A phenylalanine at the very end of the chain is the most distinctive residue of this site on a DUF3253 domain-containing protein from Ruficoccus. The binder designed against it is a nanobody.

Target: MDEAKMRRVIFGVTRERGESGTACPSDAARKISPYKWRALMPQIIGAARRMAADGEIVMVQNGQPVDPATAKGAFRLRLPPGKF

Starting nanobody: QVQLQESGGGLVQAGGSLRLSCAKSGRTDIVNTMGWFRQAPGKEREFVAAIMLSVGFANYADSVKGRFTILRDKGMNTAYLQMNSLEPEDTAVYYCAARLRGVIGPEQYAFWGQGTQVTVSS

Predicted complex (target, then binder):
């Protein structure tokens, strides 16, 4: 699937949660394919990790930002703090 | 290294419009955000607008919302600042800035242009 499209959808669902909210990567997968979203999850999770590594989004676990290079397990997504 | 070159500054009457351009060159693949800041004489540099290149999302200072628009070209090597309904208070040196990939948290703009003067006369 197109990397640019994945990034736009991931950012979009995260932005819909507002500056203080979080989104699940599955929110993006479901927006792309409501019936086959589970099959998209590896690609979406990979894209979200790349976005976090690039500083475009923040990965969150247990309410705290985590390092995309080392964090394991499920995560949520938040907008970067402040004006970029 | 990333180099930034601003252009498009000048003198314009109040109510007028001006478009600034900023071209990045060098190691441009390491940049995720381009922005504009401005500094009037005797004032601190202030944020004007920024755009995340890959997703196209833009932010604006409250003082310019509705009047200024930041844009990027399809190649993502040039950012533009369309400035409409200009006021004398917009008079400043405008700086282009670039933020590196991998920066997490509040912005640290690592590369800066030399600045371009915008003067708005009444």

The structures and outcomes here all come from computation, and none has been measured in the lab. Numbering runs sequentially along each chain, with no antibody scheme.

That terminal residue, Phe84, starts out surrounded by side chains from all three of the nanobody's binding loops, the CDRs. CDR2 also reaches a target helix bearing Arg7 and Phe11, while CDR1 and CDR3 meet the target's acidic stretch of Asp54, Gly55 and Glu56. Every mutation is in the nanobody, and each mutant is compared with the parent, the best design so far.

## Positions 50, 99 and 109

What does Ala50→Met/Arg99→His/Tyr109→Ile do? Predicted affinity decreases. In the parent, Ala50 and Tyr109 lie against the target's Phe84, Tyr109 hydrogen-bonds to its backbone, and Arg99 bonds to the backbone of target Gly55. The mutant has no reliable pose. Methionine may crowd Phe84, and isoleucine lacks tyrosine's hydroxyl, but the effects cannot be separated.

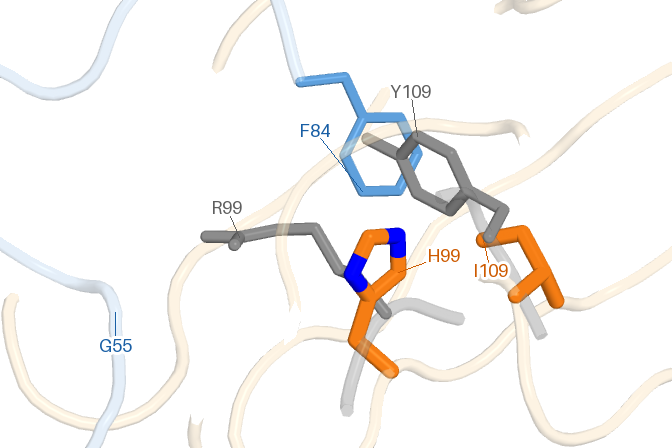
Arg99→His and Tyr109→Ile beside target Gly55 and Phe84, with old side chains in gray, new ones in orange and target residues in blue. These views use one predicted model apiece and draw its polar contacts as dashes; the description keeps to bonds found in a majority of the models.

## A longer amide in CDR1

How does Asn32→Gln fare? It increases predicted affinity and becomes the parent. Both amides hydrogen-bond to the backbone of the target's Asp54, while the nanobody's Met52 loses contact with target Pro80. Glutamine's extra carbon may let the bond form more comfortably, though the contacts alone don't explain the gain.

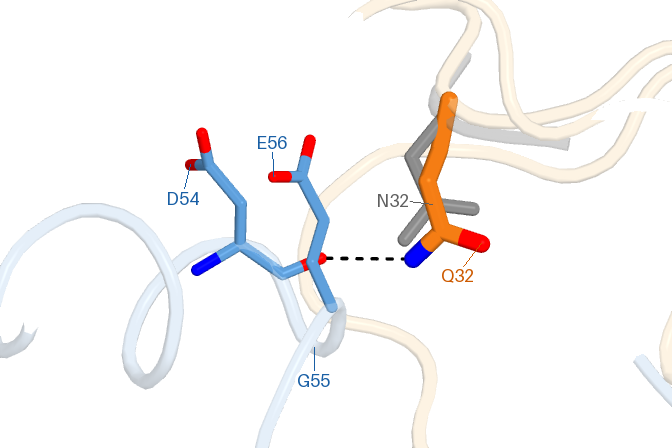
Asn32→Gln with target Asp54, Gly55 and Glu56.

## Larger and smaller side chains in CDR3

What comes of Arg99→Leu/Val103→Lys/Tyr109→Trp? Affinity is predicted to decrease. Arg99, which rests on the target's Phe84 in this parent, gives way to a leucine that only grazes it. Trp109 keeps the packing on Phe84 but loses the hydrogen bond, and Lys103 brushes the target's like-charged Lys83. The nanobody's Phe57 also leaves Phe84 as Phe47 meets it, suggesting a less favorable fit around that ring.

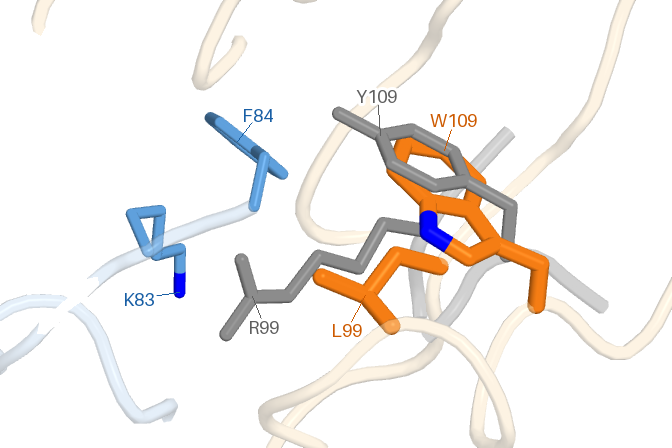
Arg99→Leu and Tyr109→Trp near target Lys83 and Phe84.

## Aspartates and a methionine

And Val55→Asp/Phe57→Met/Pro106→Asp? The result is a large decrease in predicted affinity. The parent's Val55 and Phe57 both cover the target's Phe11, with Phe57 also reaching Arg15 and Phe84; Pro106 is peripheral. No dependable pose emerges. A charge and a flexible chain plausibly make poor cover for an aromatic surface.

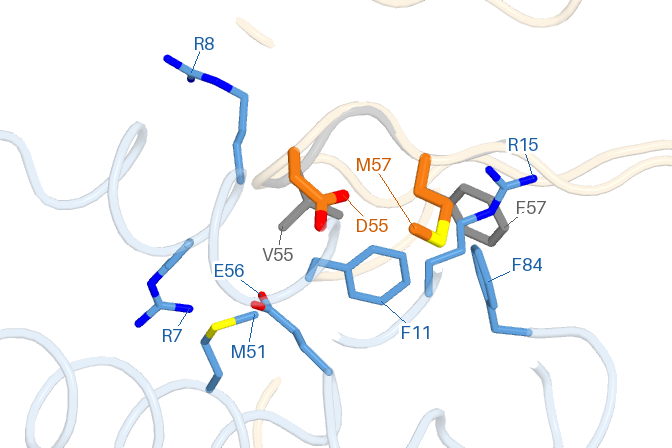
Phe57→Met and Val55→Asp, laid onto the parent's pose, near target Arg7, Phe11, Arg15 and Phe84.

## Proline, glutamine and alanine

Where does Ser54→Pro/Phe57→Gln/Gly105→Ala lead? Predicted affinity decreases sharply, and the binding pose is uncertain. Proline removes the hydroxyl with which Ser54 bonds to the target's Glu56, and glutamine puts a polar group where a ring lay on target Phe11. Either could matter, as could stiffening CDR3 at Gly105, which just skims the target.

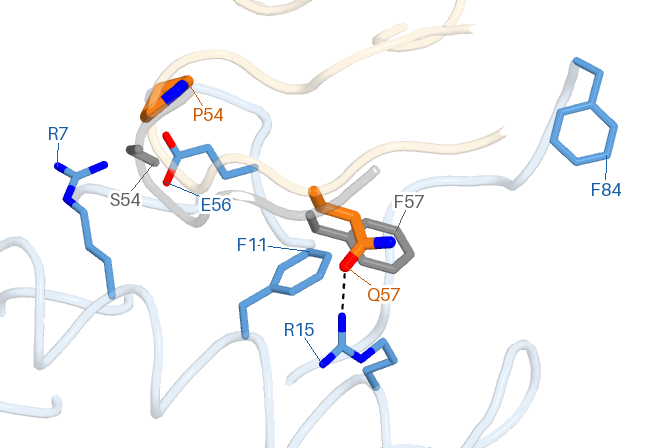
Phe57→Gln and Ser54→Pro near target Arg7, Phe11, Glu56 and Phe84.

## Moving a glycine

What happens with Gly102→Ile/Val103→Gly? The mutant shows a decrease in predicted affinity and cannot be placed with confidence. Gly102 makes a backbone-to-backbone hydrogen bond with the target's Asp54, whereas Val103 hardly meets the target. A branched side chain at 102 may obstruct that close approach.

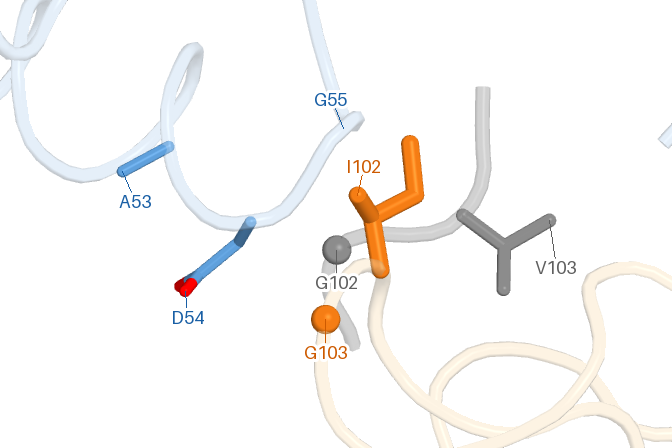
Gly102→Ile and Val103→Gly beside target Ala53, Asp54 and Gly55.

## A pair of leucines

How about Phe57→Leu/Pro106→Leu? Predicted affinity decreases steeply, with no convincing pose. Leucine is hydrophobic, but it lacks the flat face that Phe57 offers the target's Phe11 and Phe84. Replacing Pro106 may also loosen CDR3, so the ring is only one suspect.

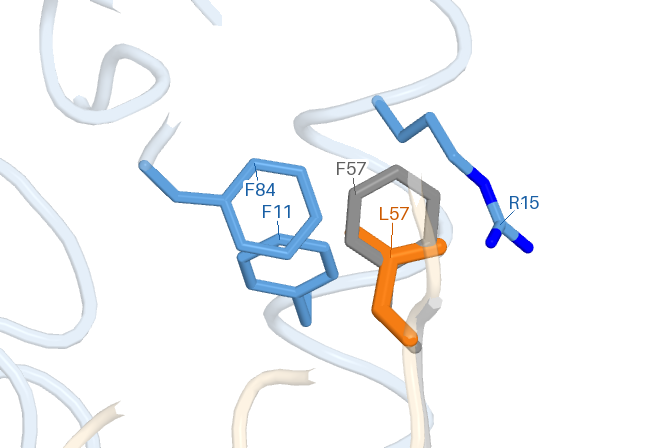
Phe57→Leu with target Phe11, Arg15 and Phe84.

## Positions 55 and 102

What is the effect of Val55→Ile/Gly102→Asp? Predicted affinity decreases. Ile55 keeps valine's contacts with the target's Arg7 and Phe11 and adds Arg8. Asp102, however, loses the backbone bond to target Asp54, and the nanobody's Tyr60 loses its backbone bond to target Lys83. These losses may outweigh the extra packing.

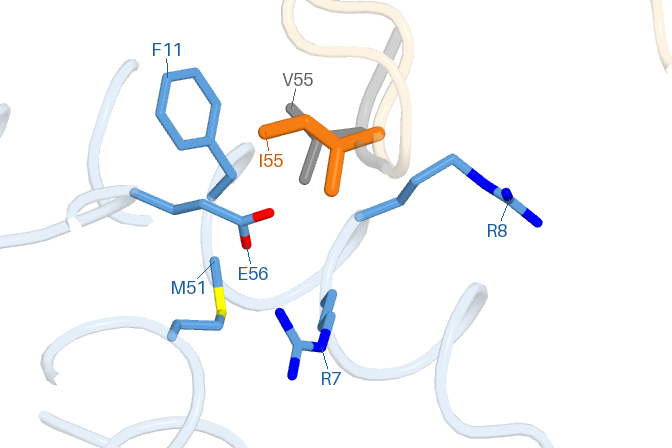
Val55→Ile among target Arg7, Arg8, Phe11, Met51 and Glu56.

## Glutamate in CDR3

What does Gly102→Glu do by itself? It decreases predicted affinity. The backbone bond to the target's Asp54 disappears, leaving only glancing contact, and the nanobody's Arg99 comes off target Phe84. Isoleucine, aspartate and glutamate have all appeared at 102 in weaker-ranking mutants, suggesting that the loop needs glycine's small size or flexibility. An acid may also be repelled by Asp54.

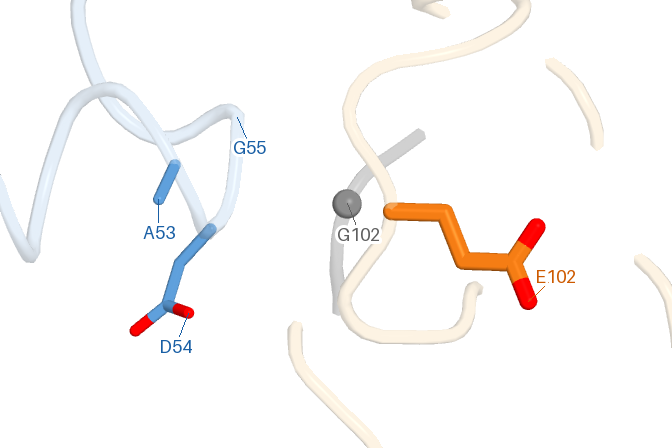
Gly102→Glu beside target Ala53, Asp54 and Gly55.

## Hydrophobic swaps in two loops

How does Phe57→Ile/Arg101→Leu/Ile104→Phe turn out? A large decrease in affinity is predicted, and the pose is unresolved. The parent's Arg101 forms salt bridges with the target's Asp54 and Glu56, which leucine cannot do. The ring at 57 goes too, and a bulkier residue replaces Ile104 where it sat against target Gly55. Any of these could contribute.

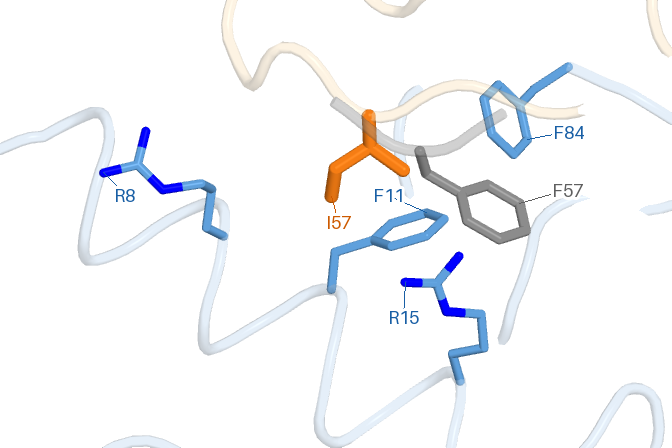
Phe57→Ile near target Arg8, Phe11, Arg15 and Phe84.

## Swapping like for like

What about the chemically similar Phe57→Leu/Arg101→Lys/Ile104→Leu? Predicted affinity decreases heavily, again without a trustworthy pose. Lysine keeps the charge facing the target's Asp54 and Glu56, though not arginine's broad hydrogen-bonding head, and Leu104 changes only the branching. Every mutant so far without a ring at 57 has fared badly, but each carried other mutations.

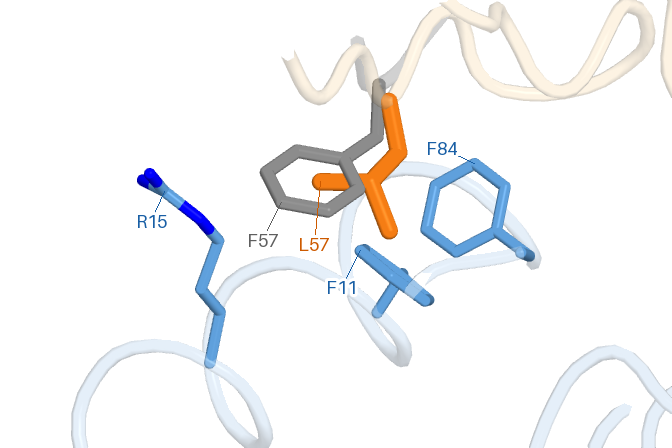
Phe57→Leu, laid onto the parent's pose, with target Phe11, Arg15 and Phe84.

## A glycine and a charge reversal

Where does Ala50→Gly/Arg99→Asp leave the design? Its predicted affinity decreases greatly, and no pose is well supported. Both original side chains touch the target's Phe84. Glycine removes a supporting methyl group, while aspartate is short and may be repelled by the carboxylate that ends the target chain.

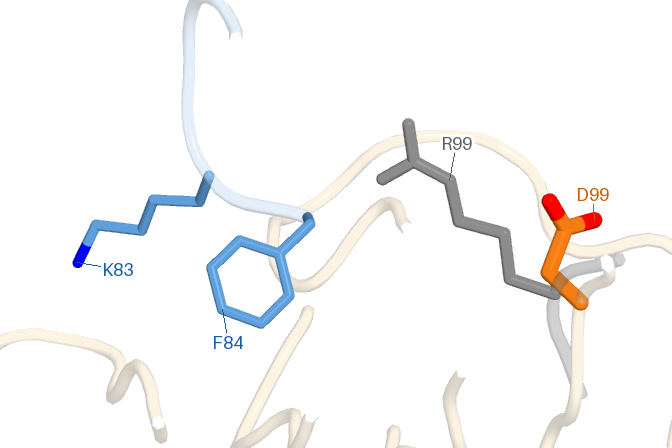
Arg99→Asp, laid onto the parent's pose, near target Lys83 and Phe84.

## Aspartate and histidine

What follows from Ser54→Asp/Pro106→His? Predicted affinity decreases. The new aspartate gains a salt bridge with the target's Arg7, but it replaces serine's hydrogen bond to target Glu56 and sits near the negative charges of both Glu56 and the target's own Asp54. His106 stays marginal. Repulsion plausibly outweighs attraction on this mixed surface.

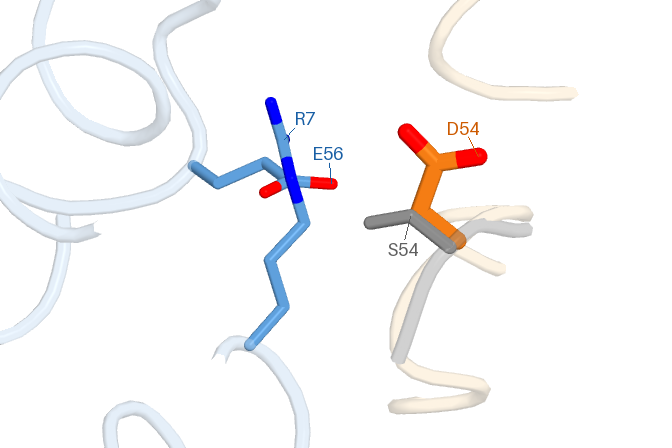
Ser54→Asp with target Arg7 and Glu56.

## Adding and removing a charge

How does Met52→Lys/Glu107→Gln compare? Here the decrease in predicted affinity is large, and the pose is in doubt. Met52 nestles among the target's Phe11, Glu56 and Phe84, while Glu107 only brushes target Lys83. Lysine might pair with Glu56, but burying a charge between aromatic rings is the likelier problem.

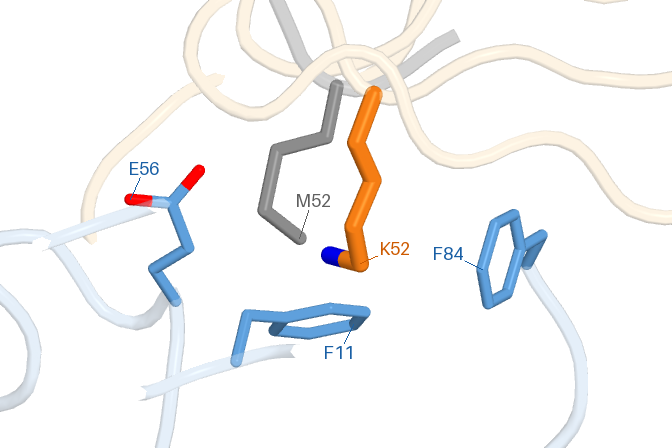
Met52→Lys among target Phe11, Glu56 and Phe84.

## Positions 58, 104 and 107

What does Ala58→Gln/Ile104→Val/Glu107→His bring? Predicted affinity increases, and all three mutations are carried forward. Gln58 picks up a light touch on the target's Phe84, Val104 eases away from target Gly55, and His107 has no persistent contact. The nanobody's Met52 trades target Phe11 for Pro80. These small shifts don't explain the gain, and no single mutation can be credited.

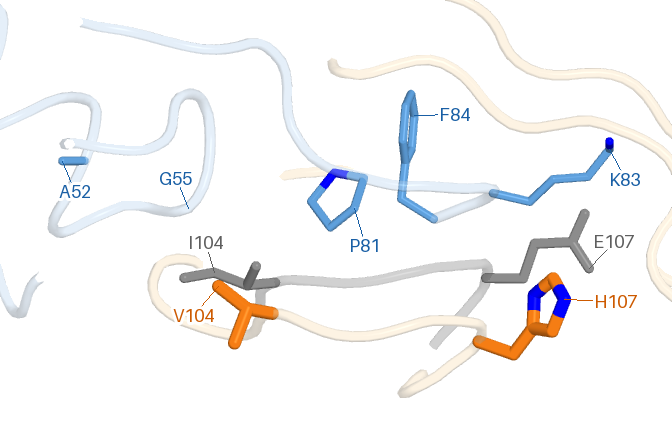
Ile104→Val and Glu107→His near target Gly55, Pro81, Lys83 and Phe84.

## Glutamine in CDR3

What does Arg101→Gln do alone? It causes a large decrease in predicted affinity and leaves no credible pose. Arg101 lies against the target's Asp54 and forms a salt bridge with it, despite being near target Arg7. Neutral glutamine removes both attraction and repulsion, so the attraction appears to matter more. The earlier lysine mutant leaves open whether charge alone is enough.

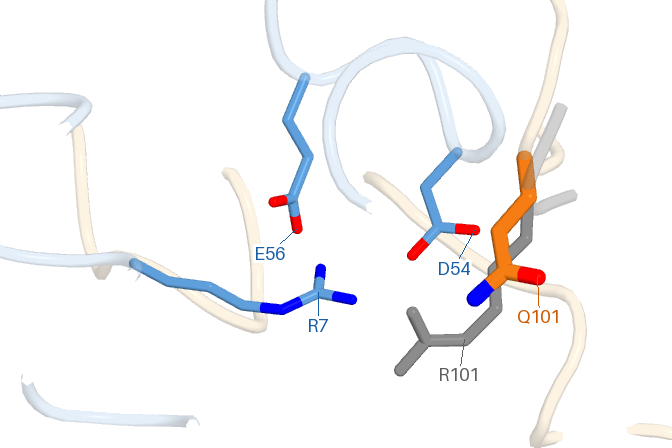
Arg101→Gln with target Arg7, Asp54 and Glu56.

## Valine in, valine out

And Thr33→Val/Val103→Gln? Affinity is predicted to decrease markedly, with no settled pose. Thr33 sits against the target's Phe84, and Val103 lies at the fringe of the interface. Valine has nearly threonine's shape, so the hydroxyl may matter, perhaps within the nanobody itself, but the contacts don't establish a cause.

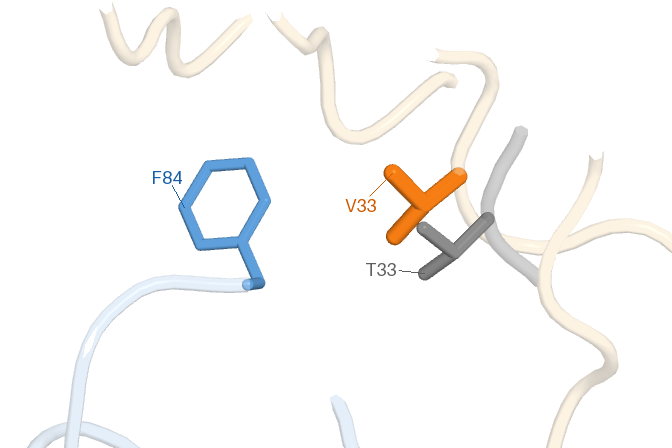
Thr33→Val beside target Phe84.

## A methyl and a hydroxyl

What comes of Ser54→Thr/Phe57→Tyr? Predicted affinity increases greatly, and both mutations are kept. Ser54 only grazes the target's Arg7 and Glu56 in this parent, whereas Thr54 presses against target Ala4 and Arg7 and hydrogen-bonds through its backbone to Arg8. Tyr57 keeps a ring on the target's Phe11 and Phe84 and exchanges Arg15 for Pro80. Together they seem to seat CDR2 more snugly, even though the nanobody's Arg72 now approaches the like-charged Arg8.

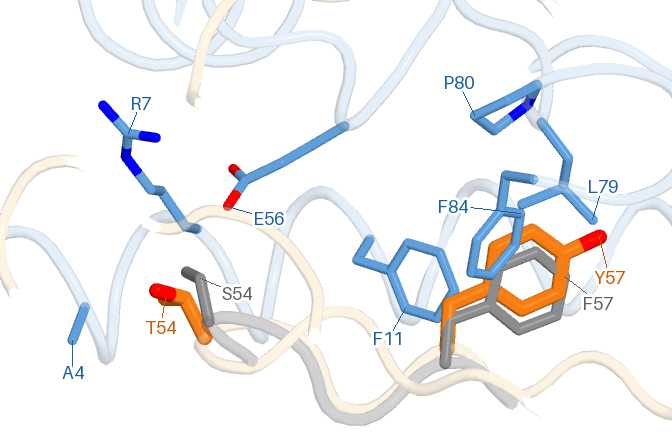
Phe57→Tyr and Ser54→Thr near target Ala4, Arg7, Phe11, Pro80 and Phe84.

## What this target wants

The best design carries Asn32→Gln/Ser54→Thr/Phe57→Tyr/Ala58→Gln/Ile104→Val/Glu107→His. Its modelled interface is confident, and its predicted affinity is far above that of the start.

Final nanobody: QVQLQESGGGLVQAGGSLRLSCAKSGRTDIVQTMGWFRQAPGKEREFVAAIMLTVGYQNYADSVKGRFTILRDKGMNTAYLQMNSLEPEDTAVYYCAARLRGVVGPHQYAFWGQGTQVTVSS

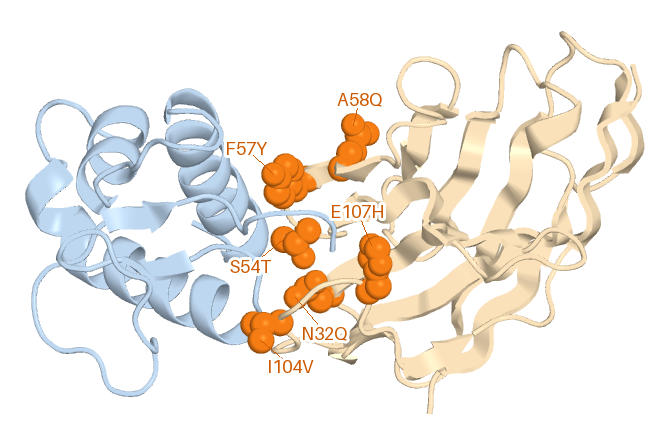
The final complex, with the target in pale blue, the nanobody in pale orange and side chains that differ from the start as orange spheres.

The predictions favor enclosing the target's Phe84 with the nanobody's small Thr33 and Ala50, hydrophobic Met52, and Asn59, Arg99 and Tyr109, the last also bonding to its backbone. Along the target's first helix, they favor neutral Thr54, nonpolar Val55 and an aromatic ring at 57 that spans target Phe11 and Phe84. Much of this evidence comes from combined mutations.

Single mutations give the clearest guidance at the target's Asp54: the predictions favor glutamine at 32 and glycine at 102 for backbone hydrogen bonds, and arginine at 101 for a salt bridge. They argue against neutralizing 101 or adding a side chain at 102 and, less directly, against losing the ring at 57, burying a charge at 52, or placing acids at 54, 55 or 99.